# A nanobody against the helix and strands of an HMA domain

A glutamate stood out at this site, its negative charge perched on the first turn of a helix, next to a stretch of strand rich in alanine. The target was an HMA domain-containing protein from the Bacteroidota/Chlorobiota group, and the binder was a nanobody. All structures and binding effects described here were predicted by computation, and none came from an experiment.

Target sequence: MKTLQFKTNINCGGCIKAVTPTLNQEAGVGNWQVDTTSPDKILTVTSDQLTAEQVVQAVEKAGFNIAAA

Starting nanobody: QVQLQESGGGLVQAGGSLRLSCAASGSIADAILVGWYRQAPGKQRELVAAISRRGFINYANSVKGRFTISRDNAANTVYLQMNSLKPEDTAVYYCNVLEEEDPFGPVQYWGQGTQVTVSS

In silico complex, binder last:
């Protein structure tokens, strides 16, 4: 089980709603979260199967920006 | 393992320009993300700009319209063009490369940093 972390611009409840279908599909319900209370908006994903590349592509596909944490 | 070396920092007056370079000891063509971060004394390190393998670019709001990140995969080099510099841009600037390292997950590589000082 790997934990992947990234800085993002996912900064509000509406942004969470917008990214939820993609992240639920890619990572699975309950296997990801975004800390919107911090300035870095850290996305945390736990998975045995996902690569960092796949997470980056999923976030970009959902319309959000991502960088190394 | 990849070694990163930043260059191009220095002292510049407000409104001036600098171009930072980050030379990698190996290929960065397959890096998931490459980017520039900065840290001022007493502050947390913050993202300045990042570019993904697919070419998507993420800029900090404070630098949008003033800074441009680019990469030259053939030269294994990442650049940051900094225009319209302000005193609040004063910081040590670090290059970062994120690479996939199967099966262990991604690995970050950091440079030693280059000082940028913007005087009024």
């Amino acid at each position: 089980m790997k934990t992947l972390q990234f800085k993002t611009n996912i900064n509000c409840g509406g942004c969470i709603k917008a990214v939820t279908p993609t992240l639920n599909q890619e990572a699975g319900v309950g296997n990801w979260q975004v800390d919107t209370t911090s300035p870095d908006k850290i996305l945390t994903v736990t998975s045995d199967q996902l690569t960092a590349e796949q997470v980056v592509q999923a976030v970009e596909k959902a319309g959000f920006n991502i960088a190394a944490a | 393992q990849v070694q990163l070396q930043e260059s191009g920092g220095g002292l510049v007056q407000a409104g001036g320009s600098l171009r930072l370079s980050c030379a990698a000891s190996g290929s960065i063509a397959d890096a998931i993300l490459v980017g520039w971060y900065r840290q001022a004394p007493g502050k947390q390190r913050e993202l300045v700009a990042a570019i993904s393998r697919r070419g998507f670019i993420n800029y900090a709001n404070s630098v949008k319209g003033r800074f441009t990140i680019s990469r030259d995969n053939a030269a294994n080099t990442v650049y940051l063009q900094m225009n319209s510099l302000k005193p609040e841009d004063t910081a040590v600037y670090y290059c970062n490369v994120l690479e996939e390292e199967d099966p262990f997950g991604p690995v970050q590589y950091w440079g030693q940093g280059t000082q940028v000082t913007v005087s009024s």

Numbering runs sequentially along each chain, without an antibody scheme. Each trial was compared with the parent, meaning the best design up to that point.

## The helix and the loops around it

Trial 1 combined I32L+G105S, and the modelled interaction got weaker. In the parent, Ile32 of CDR1 had rested against the target's helix at Ala52, Glu53 and Val56, while Gly105 of CDR3 only grazed target Lys2. The variant could not be placed with confidence. Leucine branches differently from isoleucine and serine restricts the backbone more than glycine, so either might have spoiled the fit.

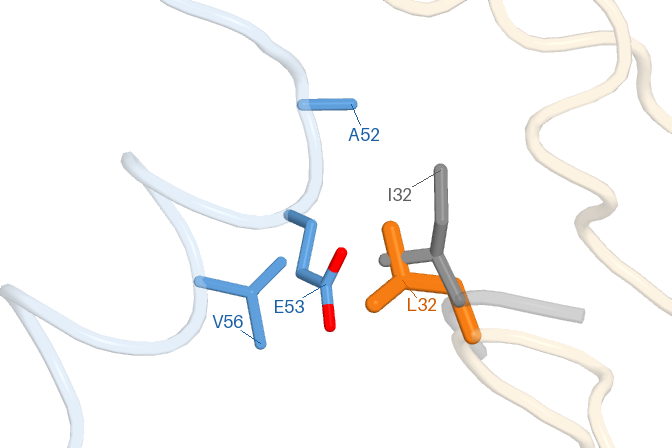
I32L beside target Ala52, Glu53 and Val56, with the old side chain in gray, the new one in orange and the target's residues in blue. Dashes in these pictures mark polar contacts in a single prediction; the description keeps to bonds found in a majority of the models.

With E100W+G105N in trial 2, the modelled interaction became much weaker. Glu100 of CDR3 had lain against target Thr51 and Ala52 and hydrogen-bonded to the backbone of Ala52 and Glu53. The first turn of a helix exposes backbone NH groups that suit a carboxylate, and tryptophan cannot accept those bonds. No reliable pose emerged, however, and the loss of Gly105 may also have contributed.

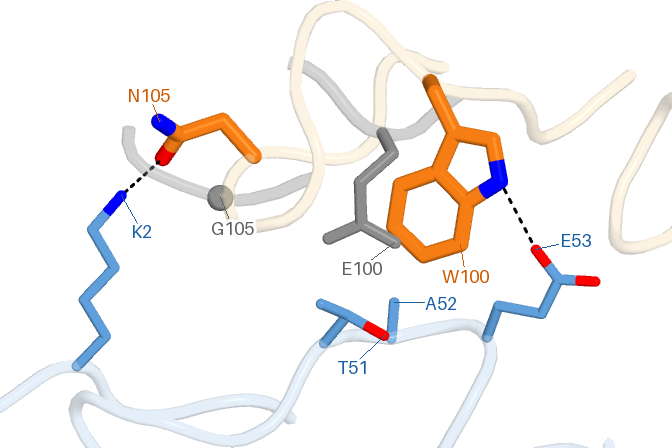
E100W+G105N with target Lys2, Thr51, Ala52 and Glu53.

Trial 3 made S52G+N58Y in CDR2 and greatly weakened the modelled interaction. The binder's Ser52 had hydrogen-bonded to target Glu60, and its Asn58 had leaned on target Asn65. Glycine removed the bonding hydroxyl, while tyrosine added a large, rigid ring. With the binding arrangement left uncertain, neither mutation could be singled out.

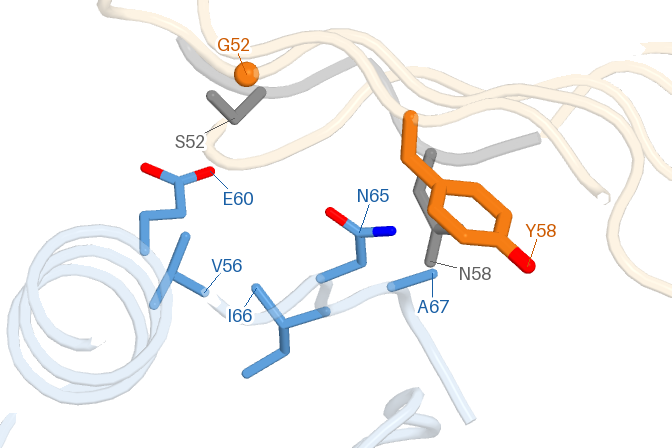
S52G+N58Y near target Val56, Glu60, Asn65, Ile66 and Ala67.

F56L, also in CDR2, left the modelled interaction essentially unchanged in trial 4. Leucine lay against target Glu60 as phenylalanine had, suggesting that this charged neighbour gained little from an aromatic ring. The parent was retained.

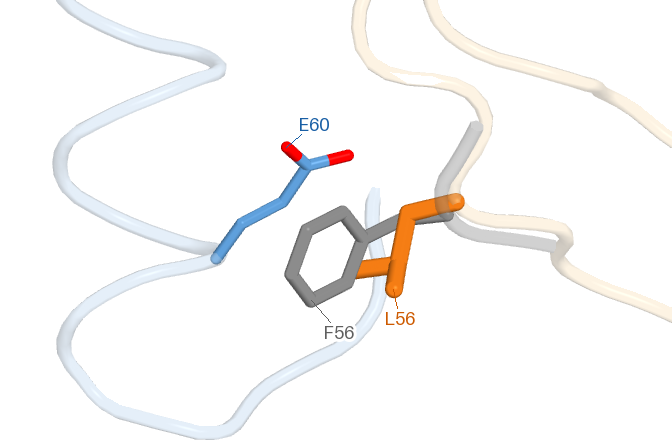
F56L next to target Glu60.

In trial 5, I32P+F56G made the modelled interaction stronger. Pro32 kept the CDR1 contacts with target Ala52 and Glu53 but gave up Val56, and Gly56 hardly reached Glu60. Elsewhere, the binder's Leu33 met target Phe6, Arg54 formed a hydrogen bond to Gln57, and Asn58 formed one to the backbone of Ile66. A stiffer CDR1 or a less bulky CDR2 may have let these neighbours settle better. Both mutations were carried forward, their separate shares unknown.

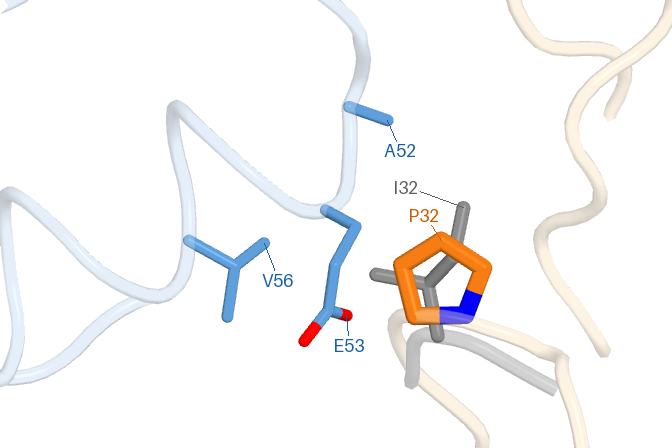
I32P against target Ala52, Glu53 and Val56.

## CDR3 and the polar surface

Trial 6 tested G105S alone, and the modelled interaction was much weaker. Gly105 had scarcely touched target Lys2, yet the serine variant had no dependable pose, so lost contacts offered little explanation. CDR3 may have needed a backbone shape or a tight clearance that only glycine allowed. The same problem could have affected trials 1 and 2, which also replaced this residue.

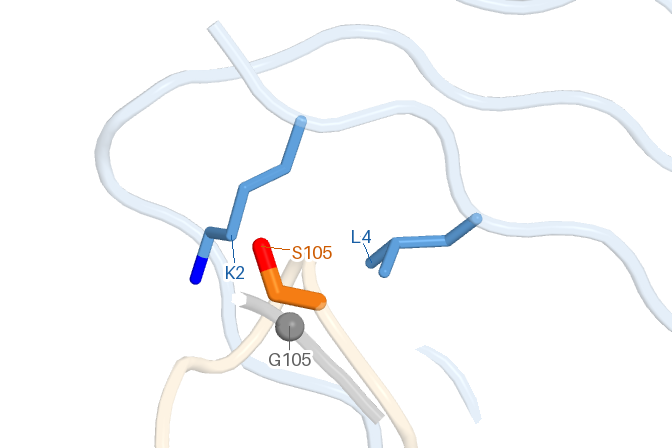
G105S near target Lys2 and Leu4, with the variant laid onto the parent's pose.

After D102Y+F104I in trial 7, the modelled interaction stayed about level. In CDR3, Tyr102 gave up the salt bridge from Asp102 to target Lys2 and found no lasting partner, while Ile104 skimmed Lys2 as phenylalanine had. The binder's Leu33 and Asn58 both gained packing against target Ile66, although Asn58 lost its backbone hydrogen bond there. The salt bridge therefore looked dispensable, as solvent-exposed ones often are. Neither mutation was kept.

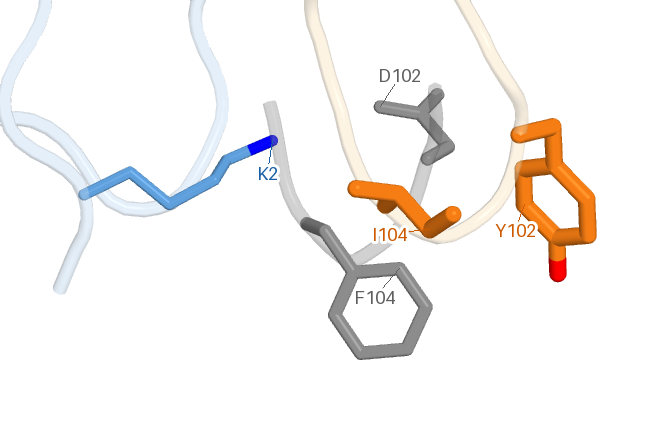
D102Y+F104I beside target Lys2.

R54G+E100I, in trial 8, weakened the modelled interaction sharply. Arg54 of CDR2 had packed against and hydrogen-bonded to target Gln57, and Glu100 of CDR3 had bonded to the start of the helix. Neither glycine nor isoleucine has a side chain capable of such bonds. The pose became uncertain, and either loss could have been responsible.

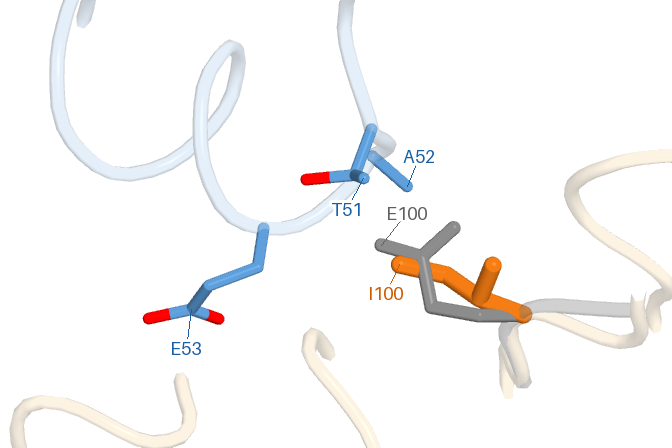
E100I at target Thr51, Ala52 and Glu53, with the variant superimposed on the parent's pose.

Trial 9 introduced R53H+P103I with no appreciable change in the modelled interaction. In CDR2, His53 preserved the arginine's packing against target Glu53 and added a hydrogen bond. In CDR3, Ile103 remained at the fringe of target Lys2, like the proline before it. Both positions seemed to allow some variation, and the parent stood.

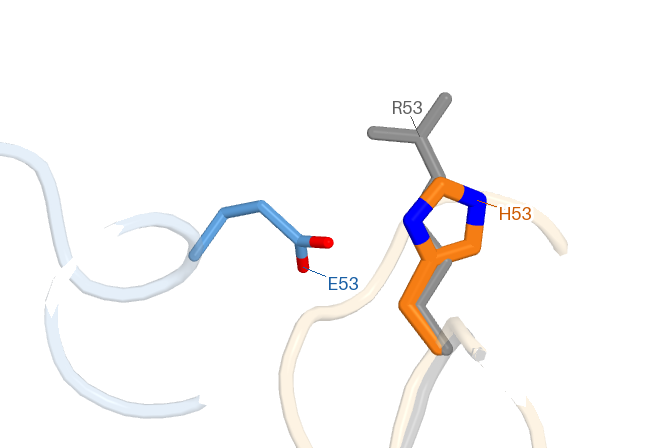
R53H alongside target Glu53.

The modelled interaction grew stronger with E99M+D102L in trial 10. Position 99 of CDR3 had no persistent target contact before or after, and Leu102 traded the salt bridge for a glancing touch on target Lys2. The binder's Leu33 and Asn58 gained packing on target Ile66, and Gln108 on Ala68. Hydrogen bonds were lost from Arg54 to Gln57, from Asn58 to the Ile66 backbone and from Gln108 to the Ala69 backbone.

These contacts did not clearly explain the gain, since trial 7 had shown the same shift at Ile66 without benefit. Removing negative charge might have helped near an acidic helix, or the loop might have changed shape. The pair entered the parent together.

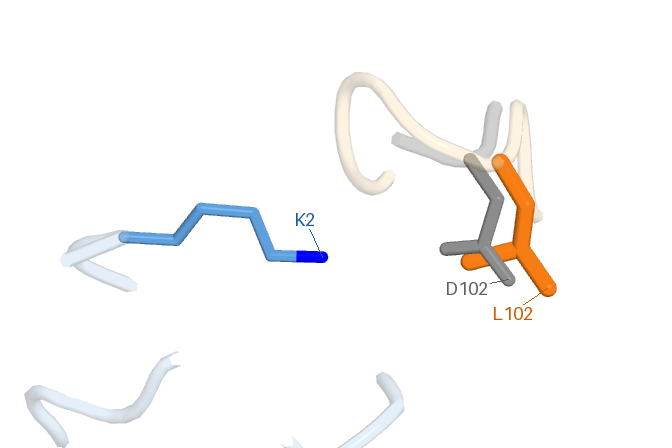
D102L near target Lys2.

## The strand surface and the helix beside it

Trial 11 made the single CDR2 mutation N58M, and the modelled interaction strengthened. Asparagine had touched target Asn65 and Ile66. Methionine kept both and reached across to Lys7, Thr8 and Asn9, while the framework's Leu47 also came against Lys7. A long, flexible, nonpolar side chain can lie along the carbon portions of polar residues, which probably explained the benefit. Met58 was carried forward.

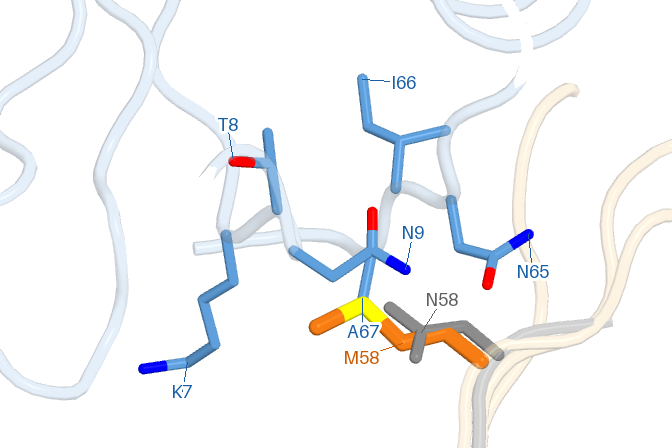
N58M among target Lys7, Thr8, Asn9, Asn65, Ile66 and Ala67.

With L33F+M58N in trial 12, the modelled interaction turned much weaker. Leu33 of CDR1 had nestled among target Phe6, Val56, Ile66 and Ala67, and Met58 had spanned the neighbouring surface. The variant found no convincing pose. Returning to Asn58 presumably surrendered the previous gain, but the trial 10 design had held its pose with that residue and differed only at position 33. Phenylalanine was therefore the likely disruption, perhaps too bulky for this hydrophobic patch.

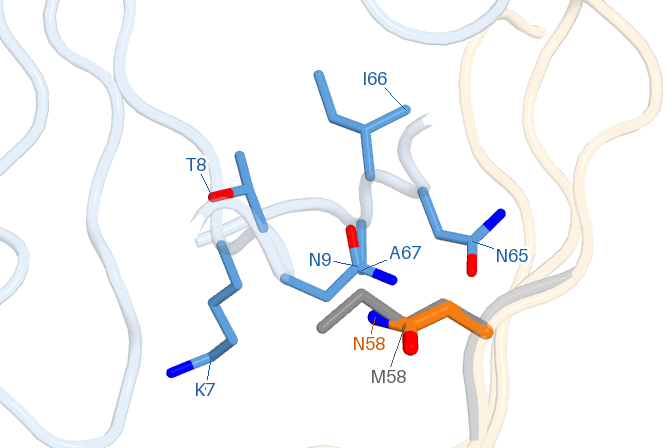
M58N with target Lys7, Thr8, Asn9, Asn65, Ile66 and Ala67, the variant overlaid on the parent's pose.

Trial 13 paired S52H+R54Y in CDR2, leaving the modelled interaction far weaker. The binder's Ser52 had bonded to target Glu60, and Arg54 had lain along Gln57. Rings at these positions may have crowded the helix, although the predicted placement was too uncertain to tell. Ser52 and Arg54 had now each featured in two setbacks, always alongside another mutation.

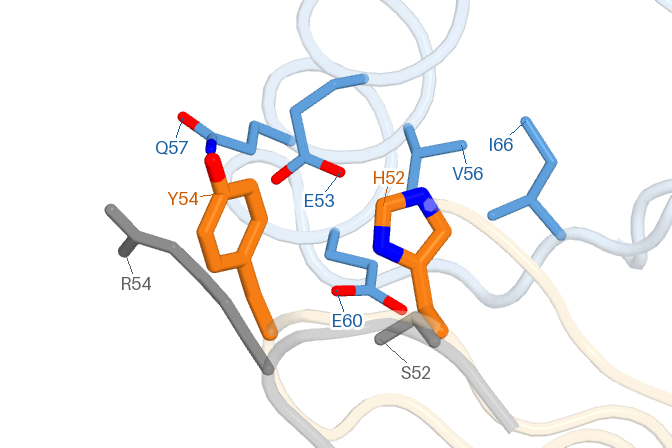
S52H+R54Y facing target Glu53, Val56, Gln57, Glu60 and Ile66, with the variant placed in the parent's pose.

L98D, in trial 14, made the modelled interaction a great deal weaker. Leu98 of CDR3 had packed against target Ala68, and with aspartate there was no trustworthy pose. The mutation probably put a charge in nonpolar surroundings, where shedding water is costly, while also removing leucine's packing.

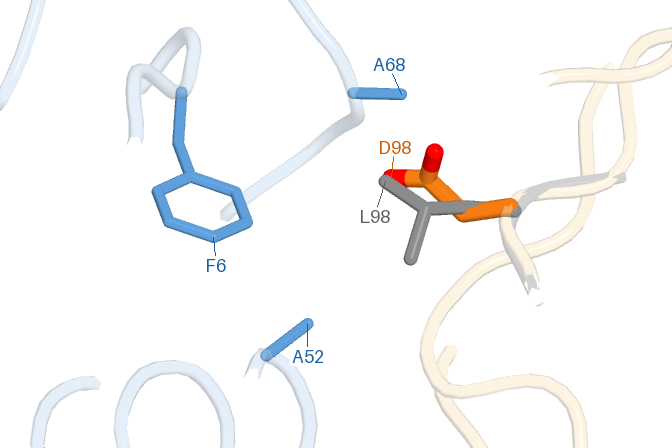
L98D near target Phe6, Ala52 and Ala68, with the variant laid over the parent's pose.

In trial 15, E100H gave a weaker modelled interaction. This CDR3 histidine still touched target Thr51 and bonded to the Ala52 backbone, but it lost the packing on Ala52 and the bond to the Glu53 backbone. The binder's Gln108 also left target Ala68. Histidine apparently capped the helix less completely than a carboxylate, a reading consistent with the paired trials that placed tryptophan or isoleucine here.

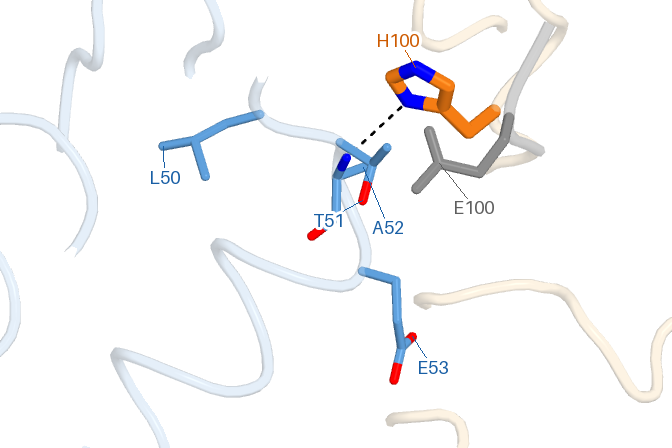
E100H at target Leu50, Thr51, Ala52 and Glu53.

M58S weakened the modelled interaction in trial 16. In CDR2, serine retained contact with target Asn65 and hydrogen-bonded to the Ile66 backbone, but it no longer reached Lys7, Thr8 or Asn9. The binder's Leu33 also lost Ile66, and Leu47 lost Lys7. As with asparagine, a short polar side chain seemed unable to match methionine's broad coverage.

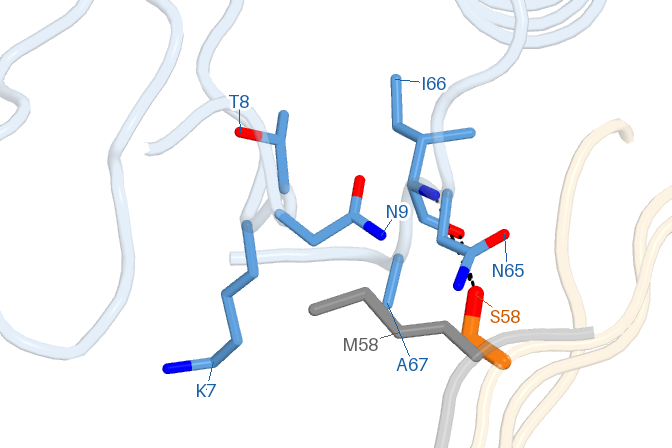
M58S among target Lys7, Thr8, Asn9, Asn65, Ile66 and Ala67.

## The whole interface

The best design came from trial 11 and carried I32P+F56G+N58M+E99M+D102L. Its modelled interaction was far stronger than the starting nanobody's, and its interface was predicted with confidence.

Final nanobody: QVQLQESGGGLVQAGGSLRLSCAASGSIADAPLVGWYRQAPGKQRELVAAISRRGGIMYANSVKGRFTISRDNAANTVYLQMNSLKPEDTAVYYCNVLMEELPFGPVQYWGQGTQVTVSS

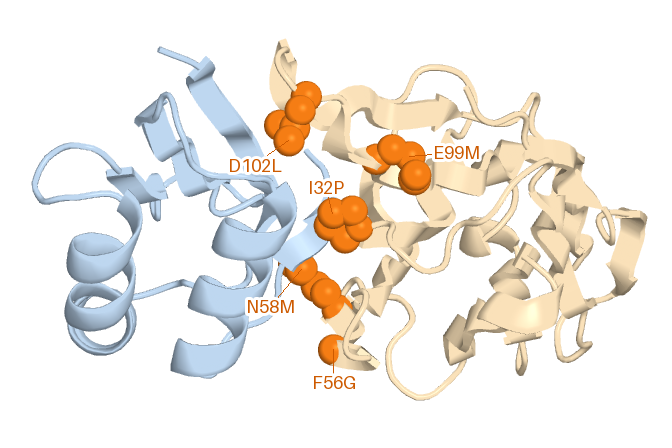
The final complex, with the target in pale blue, the binder in pale orange and side chains that differ from the start as orange spheres.

Across the target's strands, the predictions favored nonpolar side chains of fitting size: Leu33 against Phe6, Ile66 and Ala67, Leu98 against Ala68, and a flexible Met58 reaching from Asn65 to Lys7. The binder's Tyr37, Leu47, Ala50 and Pro106 supplied further contacts but were never varied.

Along the helix, they favored polar partners, most clearly the Glu100 carboxylate at the backbone of target Ala52 and Glu53. The binder's Ser52 faced Glu60 and Arg54 faced Gln57, though neither was tested alone, and its position 53 accepted arginine or histidine opposite Glu53. Pro32 with Gly56, and Met99 with Leu102, were favored as pairs, and no salt bridge to target Lys2 appeared necessary.

The predictions argued against a bulky ring at binder position 33, a negative charge at 98, a short polar residue at 58, and replacing either Glu100 or Gly105, even though that glycine hardly met the target.